The target is a PAS domain-containing protein from Geovibrionaceae, possibly a single domain of it. Its site spans helices, loops and strands, and the binder is an antibody Fv.

Target: METAVQKTREEVVEAFRMMWGTYPAPVMLITYKHEIVAVNELCASYGTPLGVKCSSLGEAGSHSHCVAAEARRSGKPARKVCYVPSMDMVYDGYWIPVEGEYMIHFGNDITEHVDAERYKNLR

Starting design: VH: QVQLQQSAAELARPGASVKMSCKASGYTFTDYKIHWVKQRPGQGLEWIGYIKPYNGDTEYNQNFKDKTTLTADKSSSTAYMQLNSLTSEDSAVYYCARGINDDILGYWGQGTLVTVSA VL: DIVLTQSPASLAVSLGQRATISCRASESSREVRMGSKNWFQQTPGQPPKLLIYGASHLQSGVPARFSGSGSGTDFSLNIHPMEEDDTAMYFCQQIVLSRQTFGGGTKLEIK

Co-folded model of the target and the binder:
């Protein structure tokens, strides 16, 4: 008789660090409740705290919860390009569900590659 | 119980060198950077740099790059800082520190006082 | 090249009243805005003690009368109610690409 074994938090964190550790933009491993469990090297170098909700980091992008919730409900990656007024930045954000009710959240600053005025009016 | 135990106070003459230690316990030494911070009497805090004990990689504040050398000994779980060509401006307390998750400095040694006098 | 300017340099507050210390970064780059905004307490003869990290999160063992707020280039520490044990130096700090920048400090005393 075989018992199904879910990955432990530690196993998920180790896989995250192996795959994303040196990615050249900030990357977070979060729970479905948006608690930050791990961060990649670049993200850590800004002193990003663990064990807090990612929404508590003072980011102006208030709709991140809705996009993360969509990814959670569908079990599929969600992507949203939005303007972040506090940084004057167009952010190409990703929320990727992974095993064990975790999600990878990252994004890229694409301001130099787009017409930022188009995004400043979006919801 | 993370602890950083620093070496005893140093009294040195101008032009000399001193080497101080920071012995770590209560965690896996190679998993975390060791940062160093200078504080002159009655003054603020000045970051010197860090070392990664795992591979010896260092990063220095440019103001200290020619003044300091950071090293680590994995077998003894000890980080070292050497100060060269001492002047009176080097008279200070020097702290070692470890991050709670690398760079948020939540654990501090008790400090090593260096006094440079003729 | 980032400078953190604390104000005031010295502050005297009556017991039970509110103390507020502010900190401002010299530039507003995205890296500076992302950097963790931290606060340290230091009593004479002791190493610095982490109070607040990530602008508003209390370190373990820090009383709830300490709070932090702010984002971007401006952040502050608030102590309410002021107690005798709070007489100390306070330093703001920021982390950018592992580099540690400290403010000049604020001496806080009981009035």
């Amino acid at each position: 008789m075989e018992t199904a074994v879910q990955k432990t938090r530690e196993e998920v964190v180790e896989a995250f660090r192996m795959m994303w550790g040196t990615y050249p933009a900030p990357v977070m491993l979060i729970t479905y409740k948006h608690e930050i469990v791990a961060v990649n090297e670049l993200c850590a170098s800004y002193g990003t705290p663990l064990g807090v909700k990612c929404s508590s980091l003072g980011e102006a992008g208030s709709h991140s919860h809705c996009v993360a919730a969509e990814a959670r409900r569908s079990g599929k990656p969600a992507r949203k390009v939005c303007y972040v007024p506090s940084m004057d930045m167009v952010y190409d954000g990703y929320w990727i569900p992974v095993e064990g009710e975790y999600m990878i959240h990252f994004g890229n600053d694409i301001t130099e590659h787009v017409d930022a005025e188009r995004y400043k009016n979006l919801r | 119980q993370v602890q950083l135990q620093q070496s005893a106070a140093e009294l040195a003459r101008p032009g000399a060198s001193v080497k101080m230690s920071c012995k770590a316990s209560g965690y896996t030494f190679t998993d975390y950077k060791i940062h160093w911070v200078k504080q002159r009497p009655g003054q603020g805090l000045e970051w010197i740099g860090y070392i990664k004990p795992y591979n010896g990689d260092t990063e220095y504040n440019q103001n200290f790059k020619d003044k300091t050398t950071l090293t680590a000994d994995k077998s003894s779980s000890t980080a070292y800082m050497q100060l060269n060509s001492l002047t009176s401006e080097d008279s200070a307390v020097y702290y070692c520190a470890r991050g709670i998750n690398d760079d948020i400095l939540g654990y501090w040694g008790q400090g090593t006082l260096v006094t440079v006098s003729a | 090249d980032i400078v953190l300017t604390q104000s005031p340099a010295s502050l005297a507050v009556s017991l039970g009243q509110r103390a507020t210390i502010s900190c401002r970064a010299s530039e507003s780059s995205r890296e500076v805005r992302m950097g963790s905004k931290n606060w340290f307490q230091q009593t004479p003869g002791q190493p610095p003690k982490l109070l607040i990290y990530g602008a508003s999160h209390l370190q373990s063992g820090v009383p709830a009368r300490f709070s932090g707020s702010g984002s971007g280039t401006d952040f502050s520490l608030n102590i309410h109610p002021m107690e005798e044990d709070d007489t100390a130096m306070y330093f703001c700090q920021q982390i950018v690409l592992s580099r540690q920048t400290f403010g000049g400090g604020t001496k806080l005393e009981i009035k």

Structures and binding outcomes here are all computed, not measured. H: and L: mark the antibody's heavy and light chains, each numbered sequentially; unprefixed residues are the target's.

## Trial 1

Problem: What does L:R30N + L:Y53R do? In CDR-L1, L:Arg30 lies against Met87 and Met89 and salt-bridges Asp109; framework L:Tyr53 touches Pro49.

Solution: The pair is expected to reduce affinity sharply, and no reliable pose emerges. Asparagine's lack of reach and charge may contribute.

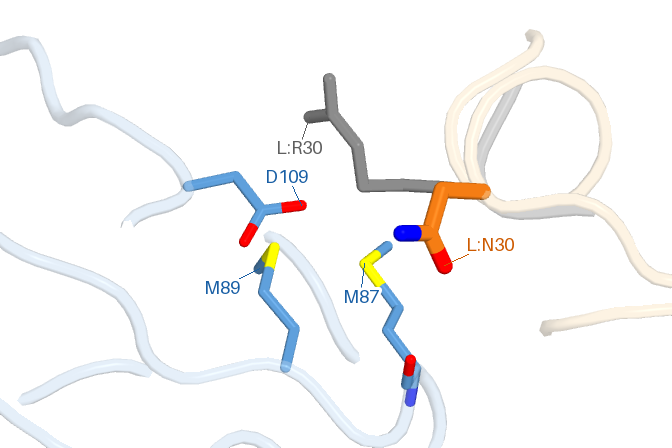
L:R30N near Met87, Met89 and Asp109, with the old side chain gray, the new orange and target residues blue. Dashes in these pictures mark polar contacts in a single prediction; the description keeps to bonds found in a majority of the models.

## Trial 2

Problem: How does L:M34Y + L:V96F + L:L97Y fare? All three original residues contact Tyr46, and L:Leu97 in CDR-L3 also hydrogen-bonds to Ser45, backbone to backbone.

Solution: A large reduction in affinity is expected. Without a dependable pose, the cause is unclear.

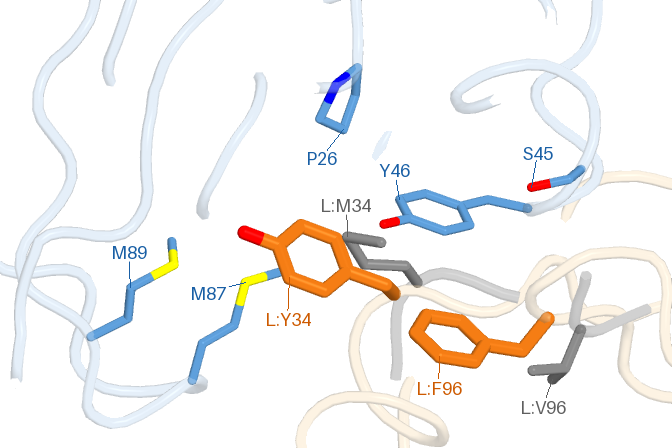
L:M34Y + L:V96F beside Tyr46, Met87 and Met89.

## Trial 3

Problem: What follows from L:R30K + L:L97N, where arginine meets Asp109 and both methionines, and leucine meets Ser45 and Tyr46?

Solution: This is expected to reduce affinity. The salt bridge and backbone bond survive, but both positions lose their packing, suggesting that polar links alone are insufficient.

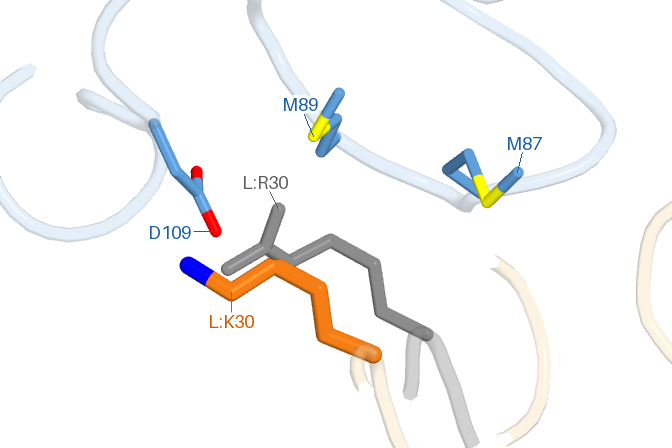
L:R30K with Met87, Met89 and Asp109.

## Trial 4

Problem: What about L:G35S + L:S98D? L:Gly35 grazes Tyr46, while L:Ser98 shares a backbone hydrogen bond with Ser45.

Solution: Affinity is expected to fall steeply, with no credible pose. Losing glycine's flexibility or adding charge near Ser45 could be responsible.

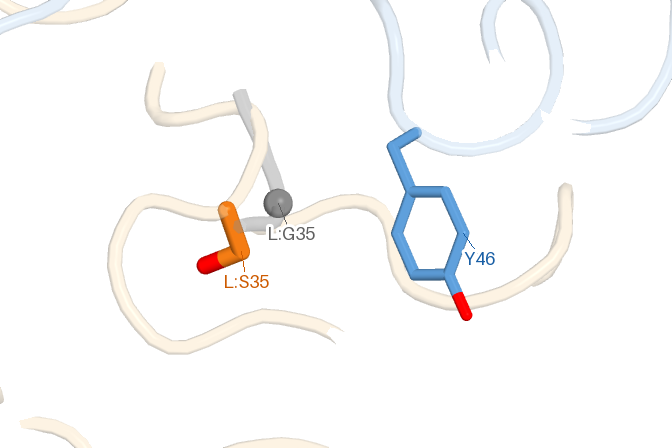
L:G35S near Tyr46, overlaid on the earlier pose.

## Trial 5

Problem: How does L:R33H + L:S36Y + L:G54R compare? L:Arg33 bonds to Ser86's backbone and touches Met87; L:Ser36 bonds to the Tyr46 and Gly47 backbone; L:Gly54 has no lasting contact.

Solution: These replacements are expected to reduce affinity greatly. The pose is uncertain, though tyrosine might crowd the backbone that serine approaches.

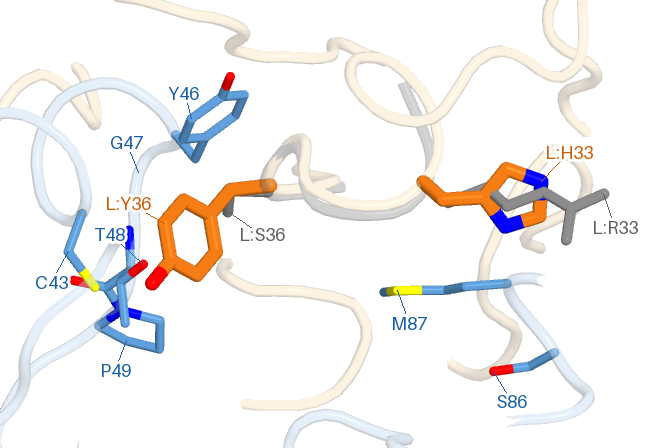
L:S36Y + L:R33H overlaid on the earlier pose, near Tyr46, Gly47, Ser86 and Met87.

## Trial 6

Problem: What happens with L:S56T + L:I95F + L:L97V? L:Ser56 lacks steady contacts, L:Ile95 rests on Tyr46 and Gly47, and L:Leu97 meets Ser45 and Tyr46.

Solution: Much weaker binding is expected, again without a trustworthy pose. Reshaping CDR-L3 may spoil its fit around Tyr46.

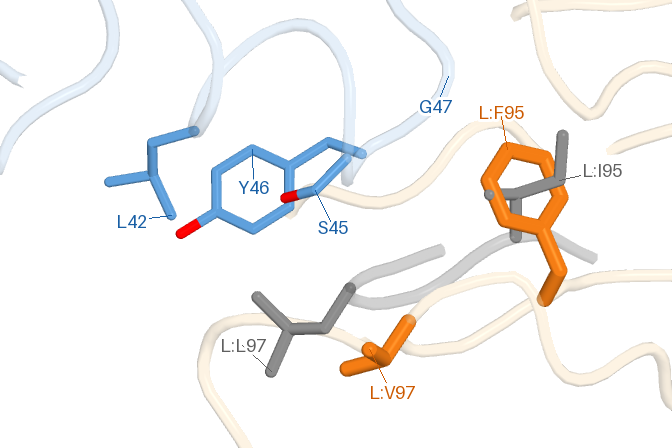
L:I95F + L:L97V around Ser45, Tyr46 and Gly47.

## Trial 7

Problem: What does L:R30Y + L:E31F bring? L:Arg30 engages the methionines and Asp109, and L:Glu31 leans on Tyr46.

Solution: The combination is expected to reduce affinity. The rings preserve the packing, and contacts appear elsewhere with Ser56 and Glu59, but these apparently cannot offset the missing salt bridge.

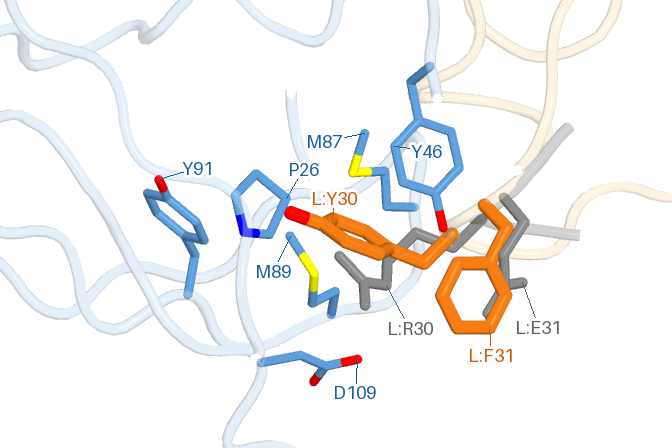
L:R30Y + L:E31F near Tyr46, Met87, Met89 and Asp109.

## Trial 8

Problem: How does L:S36L + L:S98N perform? These serines hydrogen-bond to the target backbone, the first at Tyr46 and Gly47, the second at Ser45.

Solution: Affinity is expected to stay about level, so the start remains the current lead. Both backbone-to-backbone bonds persist. Added packing on Pro49 and Ser45 may balance the lost Gly47 bond.

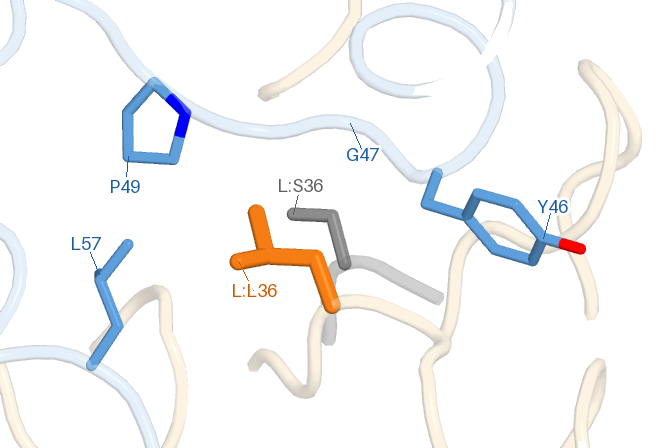
L:S36L beside Tyr46, Gly47 and Pro49.

## Trial 9

Problem: What comes of H:D103E + L:E31A? H:Asp103 in CDR-H3 brushes Ala44 and Ser45, while L:Glu31 contacts Tyr46.

Solution: The pair is expected to enhance affinity and becomes the current lead. H:Glu103 also grazes Gly47, and L:Ala31 still touches Tyr46. Such small differences explain little, although shedding a charge beside the ring may help.

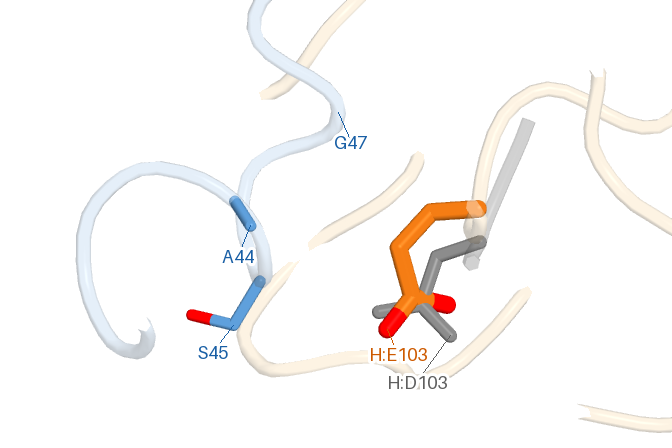
H:D103E near Ala44, Ser45 and Gly47.

## Trial 10

Problem: What does H:I104Q + L:M34V + L:S36T do? H:Ile104 covers Gly47 and Pro49, L:Met34 touches Tyr46 and Met87, and L:Ser36 bonds to Tyr46 and Gly47.

Solution: Reduced affinity is expected. Glutamine and threonine add hydrogen bonds to the target backbone, and valine keeps both partners. Losing isoleucine's nonpolar packing plausibly outweighs the gains.

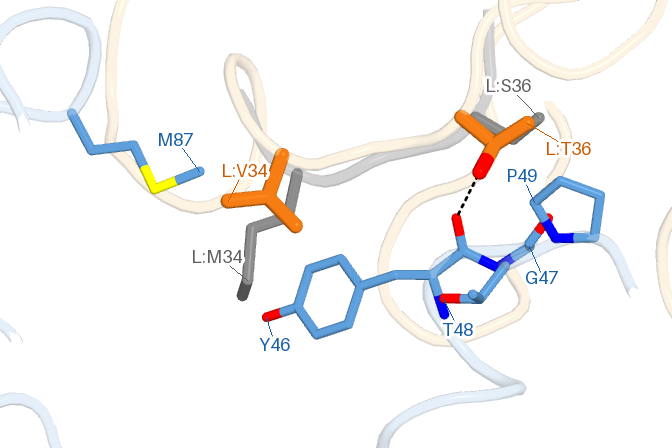
L:S36T + L:M34V near Tyr46, Gly47 and Met87.

## Trial 11

Problem: How does L:R30T + L:Y53K fare? L:Arg30 now adds bonds to the Met87 and Asp88 backbone to its earlier contacts; L:Tyr53 rests on Pro49.

Solution: This is expected to reduce affinity substantially. Lysine still meets Pro49, but threonine scarcely reaches Asp109. The pose shifts, losing contacts with Leu50 and Ser56, which suggests arginine anchors it.

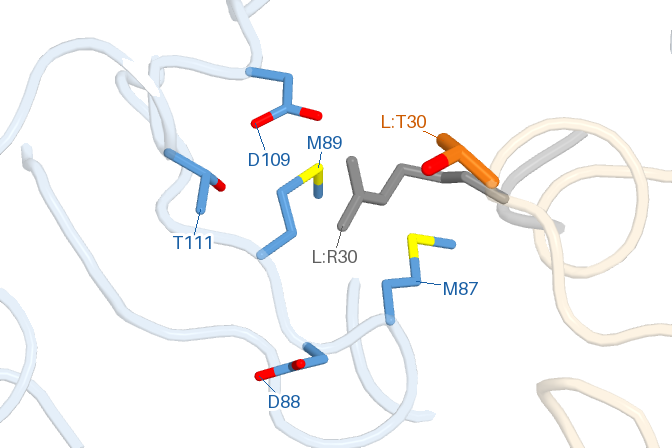
L:R30T near Met87, Asp88, Met89 and Asp109.

## Trial 12

Problem: What follows from L:H57N + L:L97Y? L:His57 in CDR-L2 touches Val52 and hydrogen-bonds to Ser56; L:Leu97 meets Ser45 and Tyr46.

Solution: Enhanced affinity is expected, and both replacements join the current lead. Both keep their predecessors' contacts, and the larger tyrosine also reaches Leu42, probably burying more nonpolar surface.

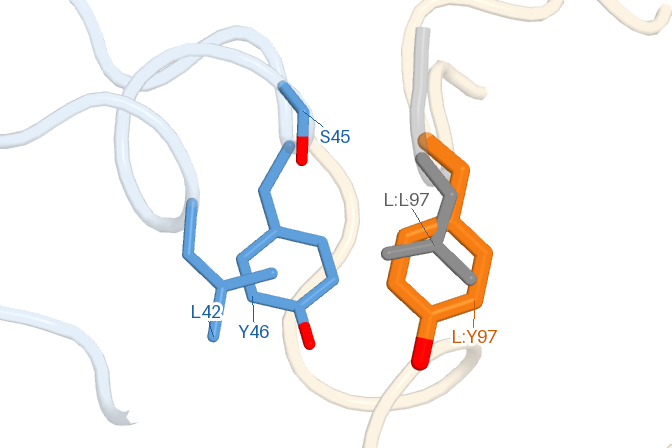
L:L97Y with Leu42, Ser45 and Tyr46.

## Trial 13

Problem: What about L:M34Y + L:A55T + L:V96F? L:Met34 now contacts Pro26, Tyr46 and Met87, L:Ala55 skims Ser56 and Leu57, and L:Val96 touches Tyr46.

Solution: The trio is expected to enhance affinity and is carried forward. L:Tyr34 adds Met89, L:Phe96 stays on Tyr46, and L:Thr55 packs against Leu57 and bonds to its backbone. L:Arg30 gains Thr111 and a salt bridge to Glu112.

Trial 2's three aromatics are now all present, so their effect evidently depends on other replacements. Perhaps L:Ala31, now clear of Tyr46, leaves them room.

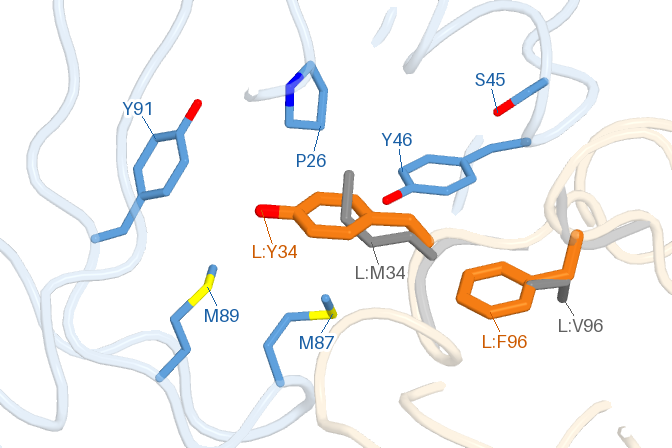
L:M34Y + L:V96F among Pro26, Tyr46, Met87 and Met89.

## Trial 14

Problem: How does H:I104M + L:R30G + L:N57Y compare? H:Ile104 touches Pro49; L:Arg30 meets Met89, Thr111, Asp109 and Glu112; L:Asn57 meets Val52 and Ser56.

Solution: A severe drop in affinity is expected, with no convincing pose. Glycine cannot form either salt bridge, a likely contributor.

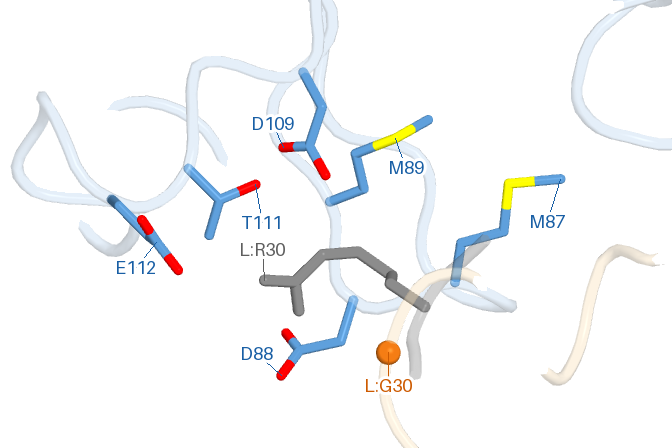
L:R30G near Met89, Asp109, Thr111 and Glu112.

## What the target wants

The best design, from trial 13, carries H:D103E + L:E31A + L:M34Y + L:A55T + L:H57N + L:V96F + L:L97Y and is expected to bind far more strongly than the start.

Final design: VH: QVQLQQSAAELARPGASVKMSCKASGYTFTDYKIHWVKQRPGQGLEWIGYIKPYNGDTEYNQNFKDKTTLTADKSSSTAYMQLNSLTSEDSAVYYCARGINDEILGYWGQGTLVTVSA VL: DIVLTQSPASLAVSLGQRATISCRASESSRAVRYGSKNWFQQTPGQPPKLLIYGTSNLQSGVPARFSGSGSGTDFSLNIHPMEEDDTAMYFCQQIFYSRQTFGGGTKLEIK

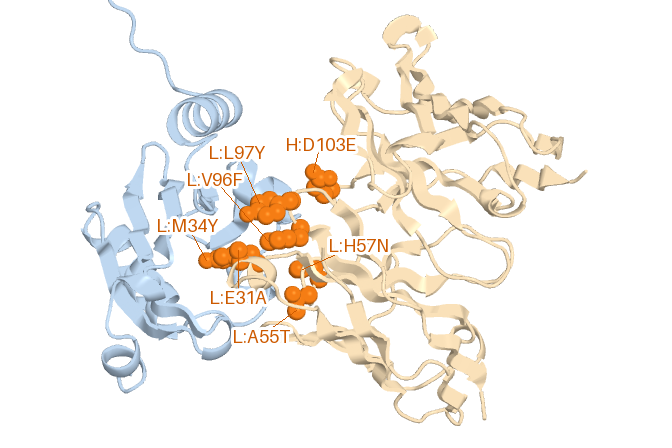
The final complex, with the target pale blue, the binder pale orange and replaced side chains as orange spheres.

The predictions favor L:Arg30, whose long, positive side chain both packs on Met89 and pairs with Asp109 and Glu112. Around Tyr46 they favor L:Ile95 with aromatic L:Tyr34, L:Phe96 and L:Tyr97, in a design that also has small L:Ala31. Backbone bonds from L:Ser36, L:Tyr97 and L:Ser98 hold Ser45 to Gly47, while L:Arg33 holds Ser86 and Met87. Pro49 suits the nonpolar surfaces of H:Ile104 and L:Tyr53, and Ser56 and Leu57 suit compact, polar L:Asn57 and L:Thr55.

The predictions disfavor replacing L:Arg30, trading nonpolar packing for polar groups, and adding all three aromatics to the otherwise unchanged start. Because every trial combines replacements, each single-position preference remains an inference.